# Editing an antibody Fv against a DsrE/DsrF-like family protein

Target, a DsrE/DsrF-like family protein: MMGKLFVVATYGADDPNRATLAFLAAKAAKENGDDVELFLMNDAVLLAREGVAKNIQGVGLAPFPELLEILQILEVPILICKPCAEARGMTEEDLVEGAEMSGMYDLAEKAVESSVLSI

Starting Fv: VH: EVQLQQSGPELVKPGASVKVSCKASGYDFTKYRMYWVKQNHGESLEWIAYILTKRGRPFYNQKFQGKATVTLDKSSSTAFMHLNSLTSEDSAVYYCARGKGTLGFWGQGTLVTVSA VL: QAVVTQESALTTSPGETVTLTCRSSTGAIKNGHFVNWVQEKPDHLFSGLIGVLNKKNPGVPARFSGSLTGDKAVLTITGAQTEDEAIYFCALQEKRQLVFGGGTKLTVL

Modelled complex:
Amino acid sequence: MMGKLFVVATYGADDPNRATLAFLAAKAAKENGDDVELFLMNDAVLLAREGVAKNIQGVGLAPFPELLEILQILEVPILICKPCAEARGMTEEDLVEGAEMSGMYDLAEKAVESSVLSI
Amino acid sequence: EVQLQQSGPELVKPGASVKVSCKASGYDFTKYRMYWVKQNHGESLEWIAYILTKRGRPFYNQKFQGKATVTLDKSSSTAFMHLNSLTSEDSAVYYCARGKGTLGFWGQGTLVTVSA
Amino acid sequence: QAVVTQESALTTSPGETVTLTCRSSTGAIKNGHFVNWVQEKPDHLFSGLIGVLNKKNPGVPARFSGSLTGDKAVLTITGAQTEDEAIYFCALQEKRQLVFGGGTKLTVL
């Protein structure tokens, strides 16, 4: 039986460990055969900006750029809070491969339909 | 139906340059990477580069840095590979391939022959 | 840089099960290596068979399957057919780099 996991991330460079753990959880769920999506909001939106991932390193954790590449290859959707991104000066053209803008209505709809992990 | 149509064969002299095109159809060009691969005389394959199609950001095999330059035109869904300063060692068949986790769809190949 | 090794040639008969192997010089092949299997038929006709997590490309016959066994990647053809005569390449993709093996020429007699 395939599960459905919705990972909501709120930390970016302000907490590299939590940023990395959110992506690790999504990777593990995908490797287990579950449907998984990531939703980034608040400071986490910057994790999906071109050039930012290389600056993220948690203590005792795999390098974030490698995790981002893994999730891109696995085709895990990376959804971004659009107002959060715009407030931080991001545009559609700034997004890494596999990321797309979304919003709170999509967050609510997906969360109701999924097991939710907020980090 | 996914299709990758490459430009025709090239016969060029040493020191010249060549630009190979790869026109994609049947899918959203910006959702997948485009890979470039070299095959010498039916031998093993060598990865040259891939390009992220949304922003045109390339990644190269170190062996081909300075030799190959990959670009794209999103409006025509076409990827390009430019090879410079050609020598006989560059004579090969060159392929584009669409992929990310799977290299599922390949172009028909472009024969490049470098002859004095 | 990793060196990817495959059998240079294998011979089988119609209806038999054949396994092709793929090894890396840097160690055991795991899911993070993003193994791909690609088929080259005559006249430079390339198509992808198997991708990451051993996912089969759409339209690929059921007789083809991929797995990770021991330290290597394996392509299995269960009940080989004469049309399966081809060259089979494995490729490893890791850290934005892609490395192909030398290819296995499969003959079906």

The site on the target is largely acidic. One helical stretch presents Glu66 and Glu69 beside the hydrophobic Ile70, Ile73 and Leu74, and another supplies Lys30 and Glu31. Glu50, Glu75 and the segment from Glu92 to Glu100 add further negative charge.

Binder residues are marked VH or VL, and unmarked residues belong to the target. Numbering is sequential along each chain. Every structure and binding effect described here is computed, not measured.

## 1. VH R57E and VL F34Y

In the starting Fv, VH Arg57 (CDR-H2) forms a salt bridge with Glu50, and VL Phe34 (CDR-L1) rests against Ile70 and Ile73. The edited design is expected to be a stronger binder and becomes the running best.

VL Tyr34 contacts Ile70 and Leu74 and hydrogen-bonds to Glu31. A hydroxyl-bearing ring suits this boundary between hydrophobic and acidic surface, and may outweigh the repulsion between VH Glu57 and Glu50.

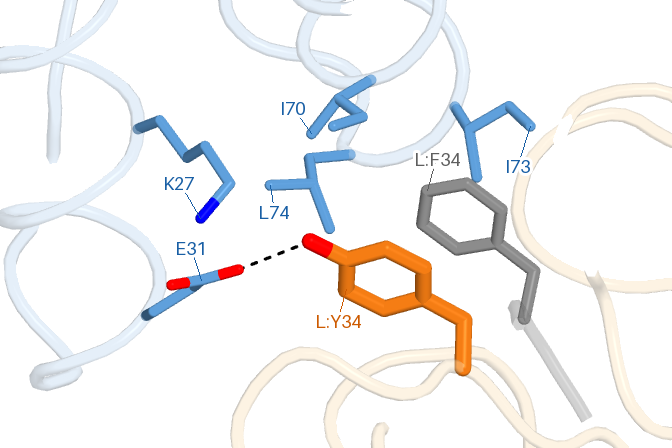
VL F34Y with Glu31, Ile70, Ile73 and Leu74, showing the old side chain in gray, the new one in orange and target residues in blue. These views use one predicted model apiece and draw its polar contacts as dashes; the text counts only contacts that most of the models share.

## 2. VH R33H and VL V52I

VH Arg33 (CDR-H1) makes salt bridges with Glu69 and Glu97, while VL Val52 (CDR-L2) lies against Ile73 and Leu74. Predicted affinity is much lower, and neither edit is kept.

VL Ile52 retains the valine's partners, but VH His33 makes no lasting contact. Histidine, shorter and mostly neutral, probably cannot link the glutamates as arginine does.

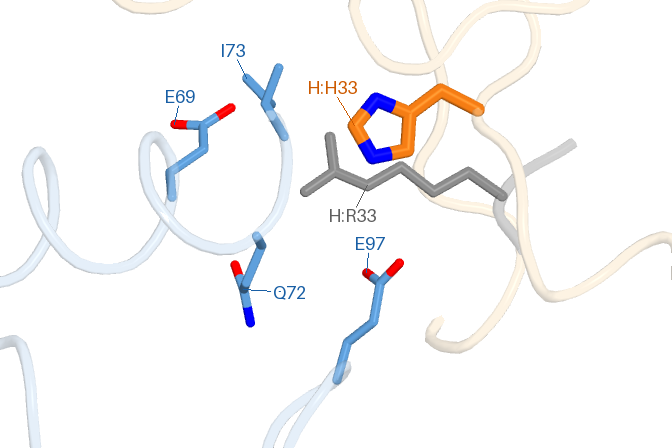
VH R33H near Glu69, Gln72, Ile73 and Glu97.

## 3. VH L52G and VL L53S

VH Leu52 only grazes Glu97, whereas VL Leu53 sits against Lys30, Glu31 and Leu74. Together the edits are predicted to weaken binding, so the running best stands.

Neither small replacement holds on to the target. The lost coverage at VL 53 is the likelier cost, and a new salt bridge from VH Lys31 to Glu100 evidently does not compensate.

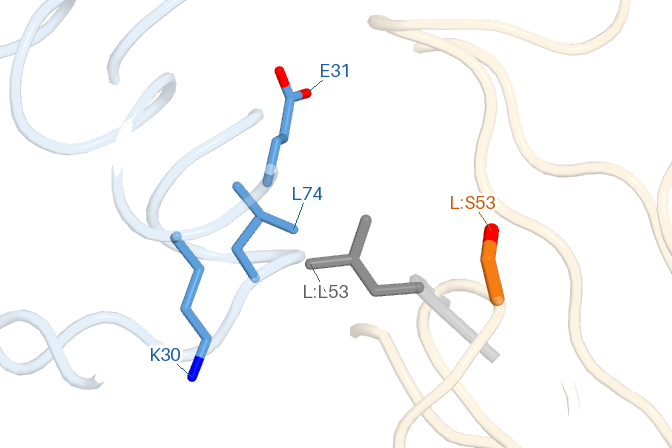
VL L53S beside Lys30, Glu31 and Leu74.

## 4. VH Y50E and VH K54H

In CDR-H2, VH Tyr50 hydrogen-bonds to Glu69, and VH Lys54 bonds to the backbone of Glu92 and Leu95 while touching Glu93. The design is about level by the score and is not adopted.

VH His54 keeps the Leu95 bond and adds contact with Glu97. VH Glu50 brings a negative charge near Glu69, which looks unfavorable, so the contacts do not fully explain the tie.

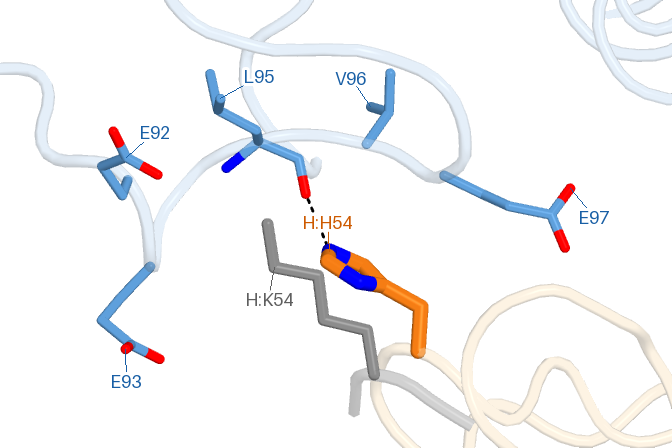
VH K54H along Glu92, Glu93, Leu95, Val96 and Glu97.

## 5. VL N31I and VL K95I

VL Asn31 (CDR-L1) has no persistent partner, and VL Lys95 (CDR-L3) pairs with Glu66. The edits are predicted to stabilize the complex, and both are carried forward.

VL Ile31 meets Glu31, and VL Ile95 lies across Glu66, Glu69 and Ile70. VH Gly101 also gains a backbone-to-backbone hydrogen bond with Ile73. Covering Ile70 and the glutamates' nonpolar stems may be worth more than the lost salt bridge.

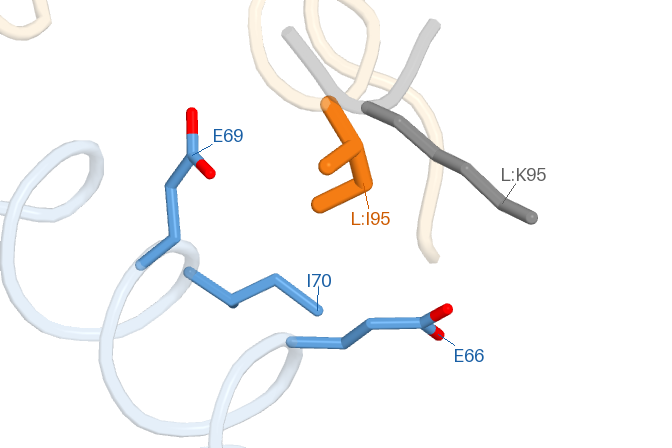
VL K95I with Glu66, Glu69 and Ile70.

## 6. VH G101L and VL L53Y

VH Gly101 (CDR-H3) bonds to the Ile73 backbone, and VL Leu53 covers Lys30, Glu31 and Leu74. This design is far inferior by the score and is discarded.

No reliable bound arrangement emerges, so its contacts cannot be read. One possibility is that a side chain at VH 101 crowds a close approach between the backbones.

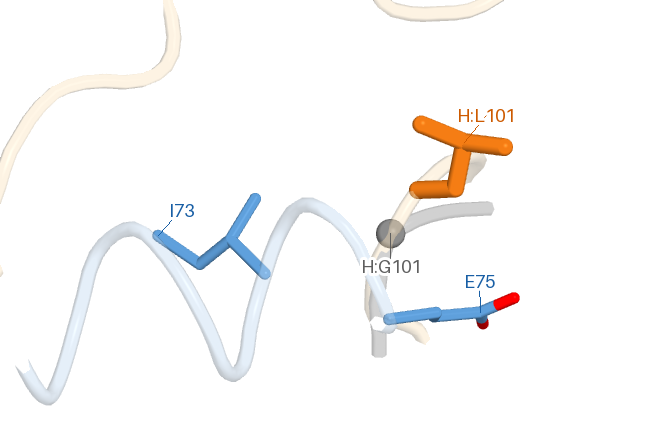
The VH G101L position, with Ile73 and Glu75.

## 7. VH K100Y and VL Y34M

VH Lys100 (CDR-H3) lies along Gln72, Glu75 and Glu97. VL Tyr34 bonds to Glu31 and touches Ile70 and Leu74. The result is expected to be a much weaker binder, and the running best is unchanged.

VH Tyr100 keeps the same neighbors but offers the glutamates no positive charge. VL Met34 shifts to Ile73 and Leu74 without the Glu31 bond, and VH Arg55 loses its backbone bonds to Asp94 and Leu95. Either edit could account for the drop.

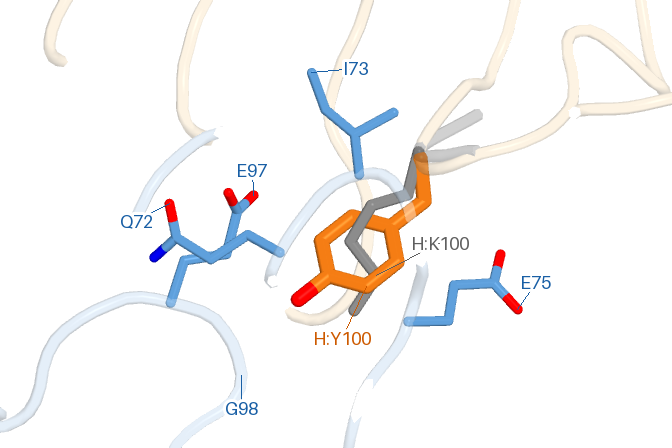
VH K100Y among Gln72, Ile73, Glu75, Glu97 and Gly98.

## 8. VH L52K and VH K100R

VH Leu52 makes only slight contact with Glu97, and VH Lys100 adjoins Gln72, Glu75 and Glu97. Predicted affinity is higher, making this the running best.

VH Lys52 forms a salt bridge with Glu69 and touches Glu97. VH Arg100 stays against Gln72 and Glu97 and hydrogen-bonds to the Gln72 backbone. Both long, basic side chains suit this acidic area, though their contributions cannot be separated.

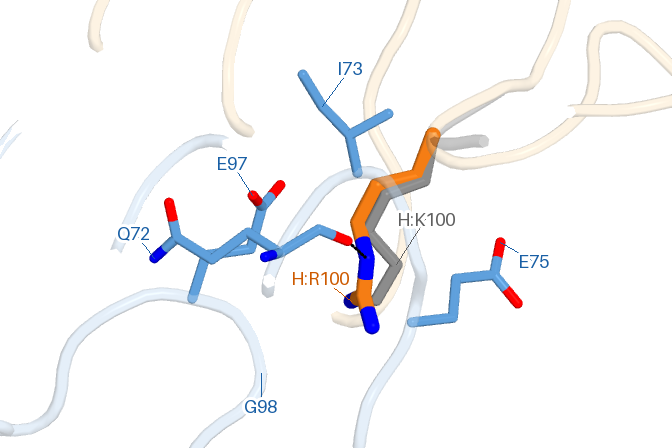
VH K100R with Gln72, Ile73, Glu75, Glu97 and Gly98.

## 9. VH R55S and VL R96W

VH Arg55 (CDR-H2) makes a salt bridge with Glu50 and bonds to the backbone of Glu93, Asp94 and Leu95. VL Arg96 (CDR-L3) leans on Glu69. The pair is predicted to strengthen binding and joins the running best.

VH Ser55 retains only a faint contact with Glu50, while VL Trp96 covers Pro65 and Glu69 and hydrogen-bonds to the latter. The indole's broad face and NH donor plausibly drive the gain. The contacts do not explain why the VH Arg55 network is dispensable.

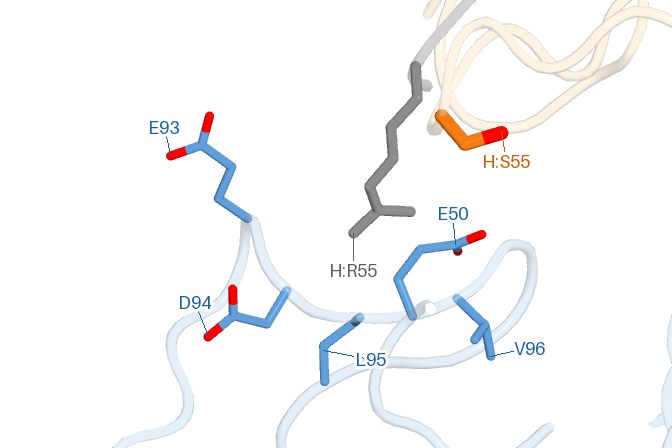
VH R55S near Glu50, Glu93, Asp94, Leu95 and Val96.

## 10. VH K54Y and VH G101Y

VH Lys54 bonds to the backbone of Glu92 and Leu95, and VH Gly101 now uses its own backbone to bond to Glu75. The edits are predicted to destabilize the complex and are dropped.

VH Tyr54 keeps the Glu92 bond and touches Val96 and Glu97, but releases Leu95. VH Tyr101 contacts Leu74 and Glu75 without the glycine's hydrogen bond, and VL Val52 loses Leu74. As with leucine, bulk at VH 101 may disturb the local fit.

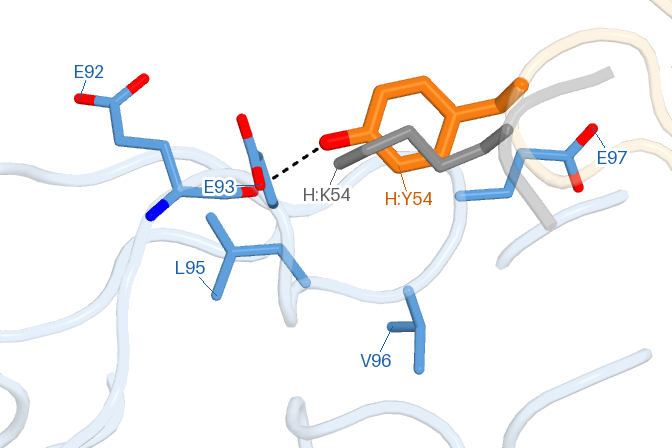
VH K54Y with Glu92, Glu93, Leu95, Val96 and Glu97.

## 11. VH K52E and VL I31K

VH Lys52 pairs with Glu69, and VL Ile31 touches Glu31. Predicted affinity falls sharply, so the running best is retained.

VL Lys31 still reaches Glu31 and adds a hydrogen bond to Asn32. VH Glu52, however, faces Glu50, Glu69 and Glu97. Exchanging a salt bridge for repulsion within this cluster is the probable cause.

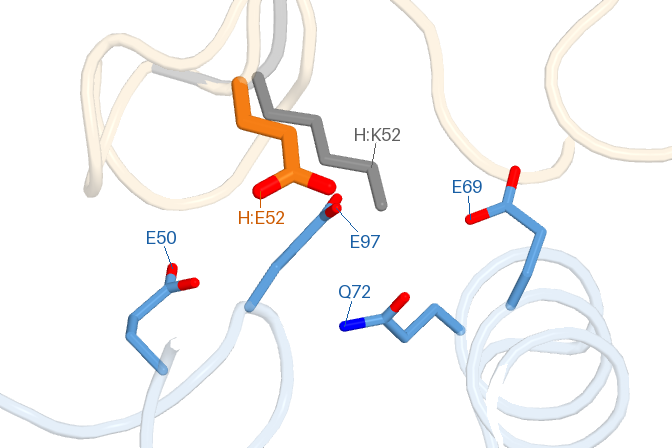
VH K52E among Glu50, Glu69, Gln72 and Glu97.

## 12. VL G32N and VL W96G

VL Gly32 (CDR-L1) just brushes Glu31, while VL Trp96 covers Pro65 and bonds to Glu69. The design is inferior by the score and is set aside.

Neither new residue engages the target. VL Ile31 also leaves Glu31, and VL Tyr34 trades its close contacts with Glu31 and Ile70 for Ile73. Removal of the indole is the simplest explanation, though the changes in CDR-L1 may contribute.

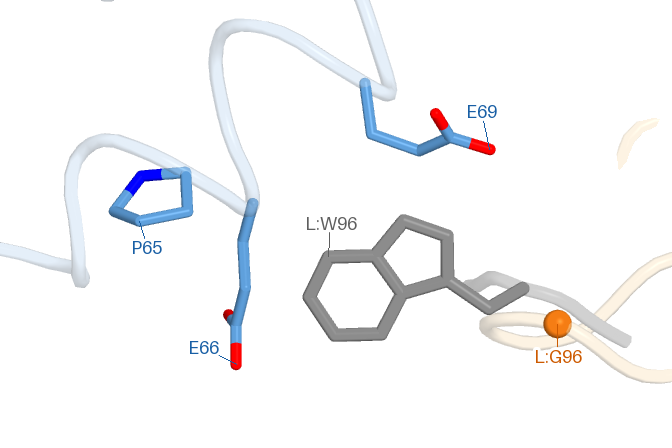
VL W96G beside Pro65, Glu66 and Glu69.

## 13. VH K54W and VL V52L

VH Lys54 holds the backbone of Glu92 and Leu95, and VL Val52 sits on Ile73 and Leu74. These edits are predicted to weaken binding greatly and are not kept.

VH Trp54 touches Glu97 but makes neither backbone bond, and VL Leu52 slides toward Leu74 and Glu75. VL Tyr34 also loses its bond to Glu31. The larger side chains may displace the interface, a cost that a new salt bridge from VL Lys55 to Glu75 does not recover.

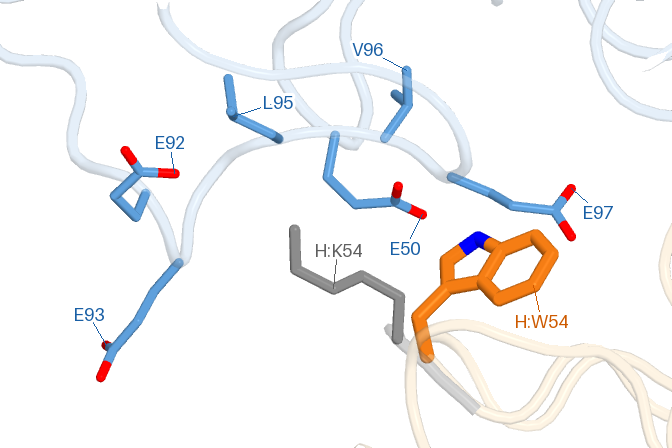
VH K54W with Glu50, Glu92, Glu93, Leu95, Val96 and Glu97.

## 14. VL V52K and VL W96K

VL Val52 contacts Ile73 and Leu74, and VL Trp96 engages Pro65 and Glu69. With both lysines, the Fv is expected to be a far weaker binder, and the running best stays.

VL Lys52 gains a salt bridge with Glu75 but leaves Ile73, as does VL Gln93. VL Lys96 finds no stable partner. Even on an acidic target, positive charge appears a poor substitute for nonpolar coverage at these positions.

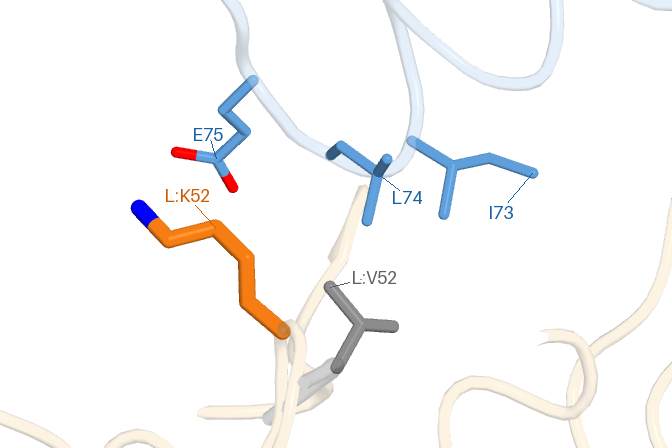
VL V52K near Ile73, Leu74 and Glu75.

## 15. VH K31R and VL V52T

VH Lys31 (CDR-H1) forms a salt bridge with Glu100, and VL Val52 lies against Ile73 and Leu74. Predicted affinity is essentially unchanged, and the edits are not carried forward.

VH Arg31 and VL Thr52 keep only light contact with those partners. The Glu100 bridge may contribute little, and threonine's valine-like shape may be enough to preserve the fit.

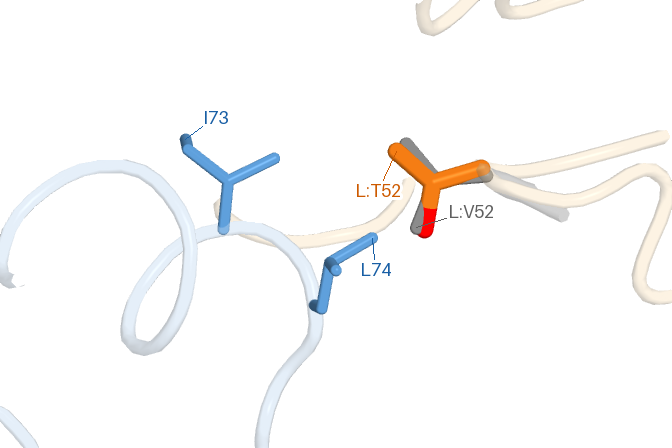
VL V52T with Ile73 and Leu74.

## 16. VL I31Q and VL L53Y

VL Ile31 touches Glu31, and VL Leu53 spans Lys30, Glu31 and Leu74. The design is comparable by the score and does not replace the running best.

VL Gln31 loses touch with the target, while VL Tyr53 keeps Glu31 and Leu74. New contacts from VL Tyr34 to Ile73 and VL Lys55 to Glu75 may offset the losses. Tyrosine is tolerated here, which points to VH G101L as the main liability in design 6.

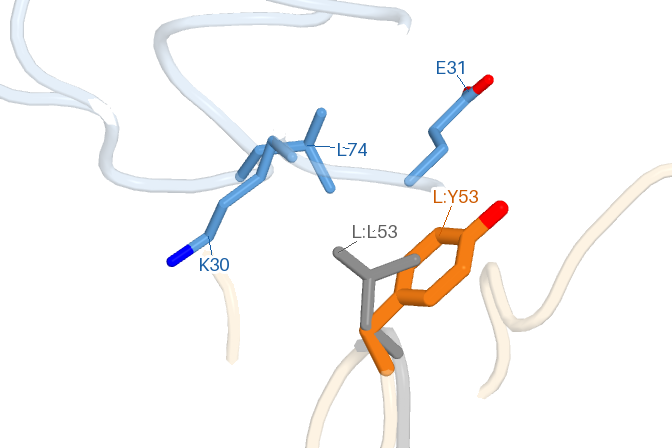
VL L53Y with Lys30, Glu31 and Leu74.

## 17. VL G32D and VL Q93V

VL Gly32 skims Glu31, and VL Gln93 (CDR-L3) rests against Ile73. The edits are predicted to leave binding about the same and are not adopted.

VL Asp32 stays at the margin, and VL Val93 preserves the Ile73 contact. VL Trp96 gains Glu66 and VL Tyr34 gains Ile73, perhaps balancing reduced contact with Glu31 and the lost bond from VH Gly101 to Glu75.

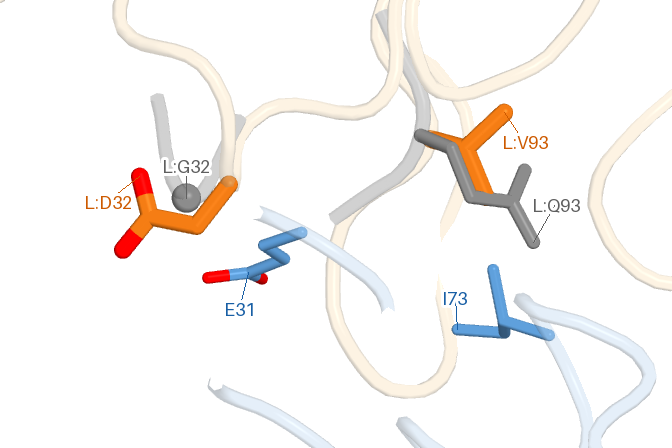
VL Q93V and VL G32D with Glu31 and Ile73.

## The final design and the target's preferences

Design 9 is the best overall and is expected to be a much stronger binder than the starting Fv. It carries VH L52K, R55S, R57E and K100R, with VL N31I, F34Y, K95I and R96W.

Final Fv: VH: EVQLQQSGPELVKPGASVKVSCKASGYDFTKYRMYWVKQNHGESLEWIAYIKTKSGEPFYNQKFQGKATVTLDKSSSTAFMHLNSLTSEDSAVYYCARGRGTLGFWGQGTLVTVSA VL: QAVVTQESALTTSPGETVTLTCRSSTGAIKIGHYVNWVQEKPDHLFSGLIGVLNKKNPGVPARFSGSLTGDKAVLTITGAQTEDEAIYFCALQEIWQLVFGGGTKLTVL

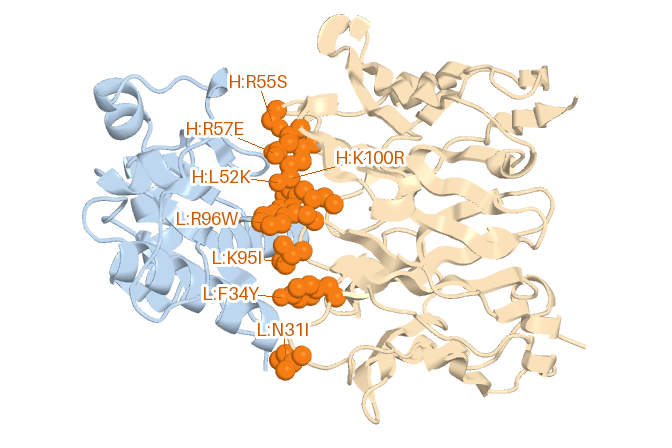
The final complex, with the target in pale blue, the binder in pale orange and side chains that differ from the start as orange spheres.

Because every edit was tested in a pair, assignments to single positions remain inferences. On VH, the predictions favor long, basic side chains facing Glu69 and Glu97: Arg33, Lys52 and Arg100. They also favor a hydrogen-bond donor at VH 54 that reaches the backbone of Glu92 or Leu95, and glycine at VH 101.

On VL, they favor covering the helical surface from Pro65 to Leu74. Tyr34 and Trp96 of VL combine ring contact with hydrogen bonds to Glu31 and Glu69, respectively. Nonpolar VL Ile95, a compact residue at VL 52 and a substantial one such as leucine at VL 53 complete the patch.

The predictions argue against an acid at VH 52, bulk at VH 101, large aromatics at VH 54, side chains larger than valine at VL 52, and loss of the indole at VL 96. Salt bridges alone are a poor guide, since those to Glu50 and Glu66 are given up in designs with higher predicted affinity.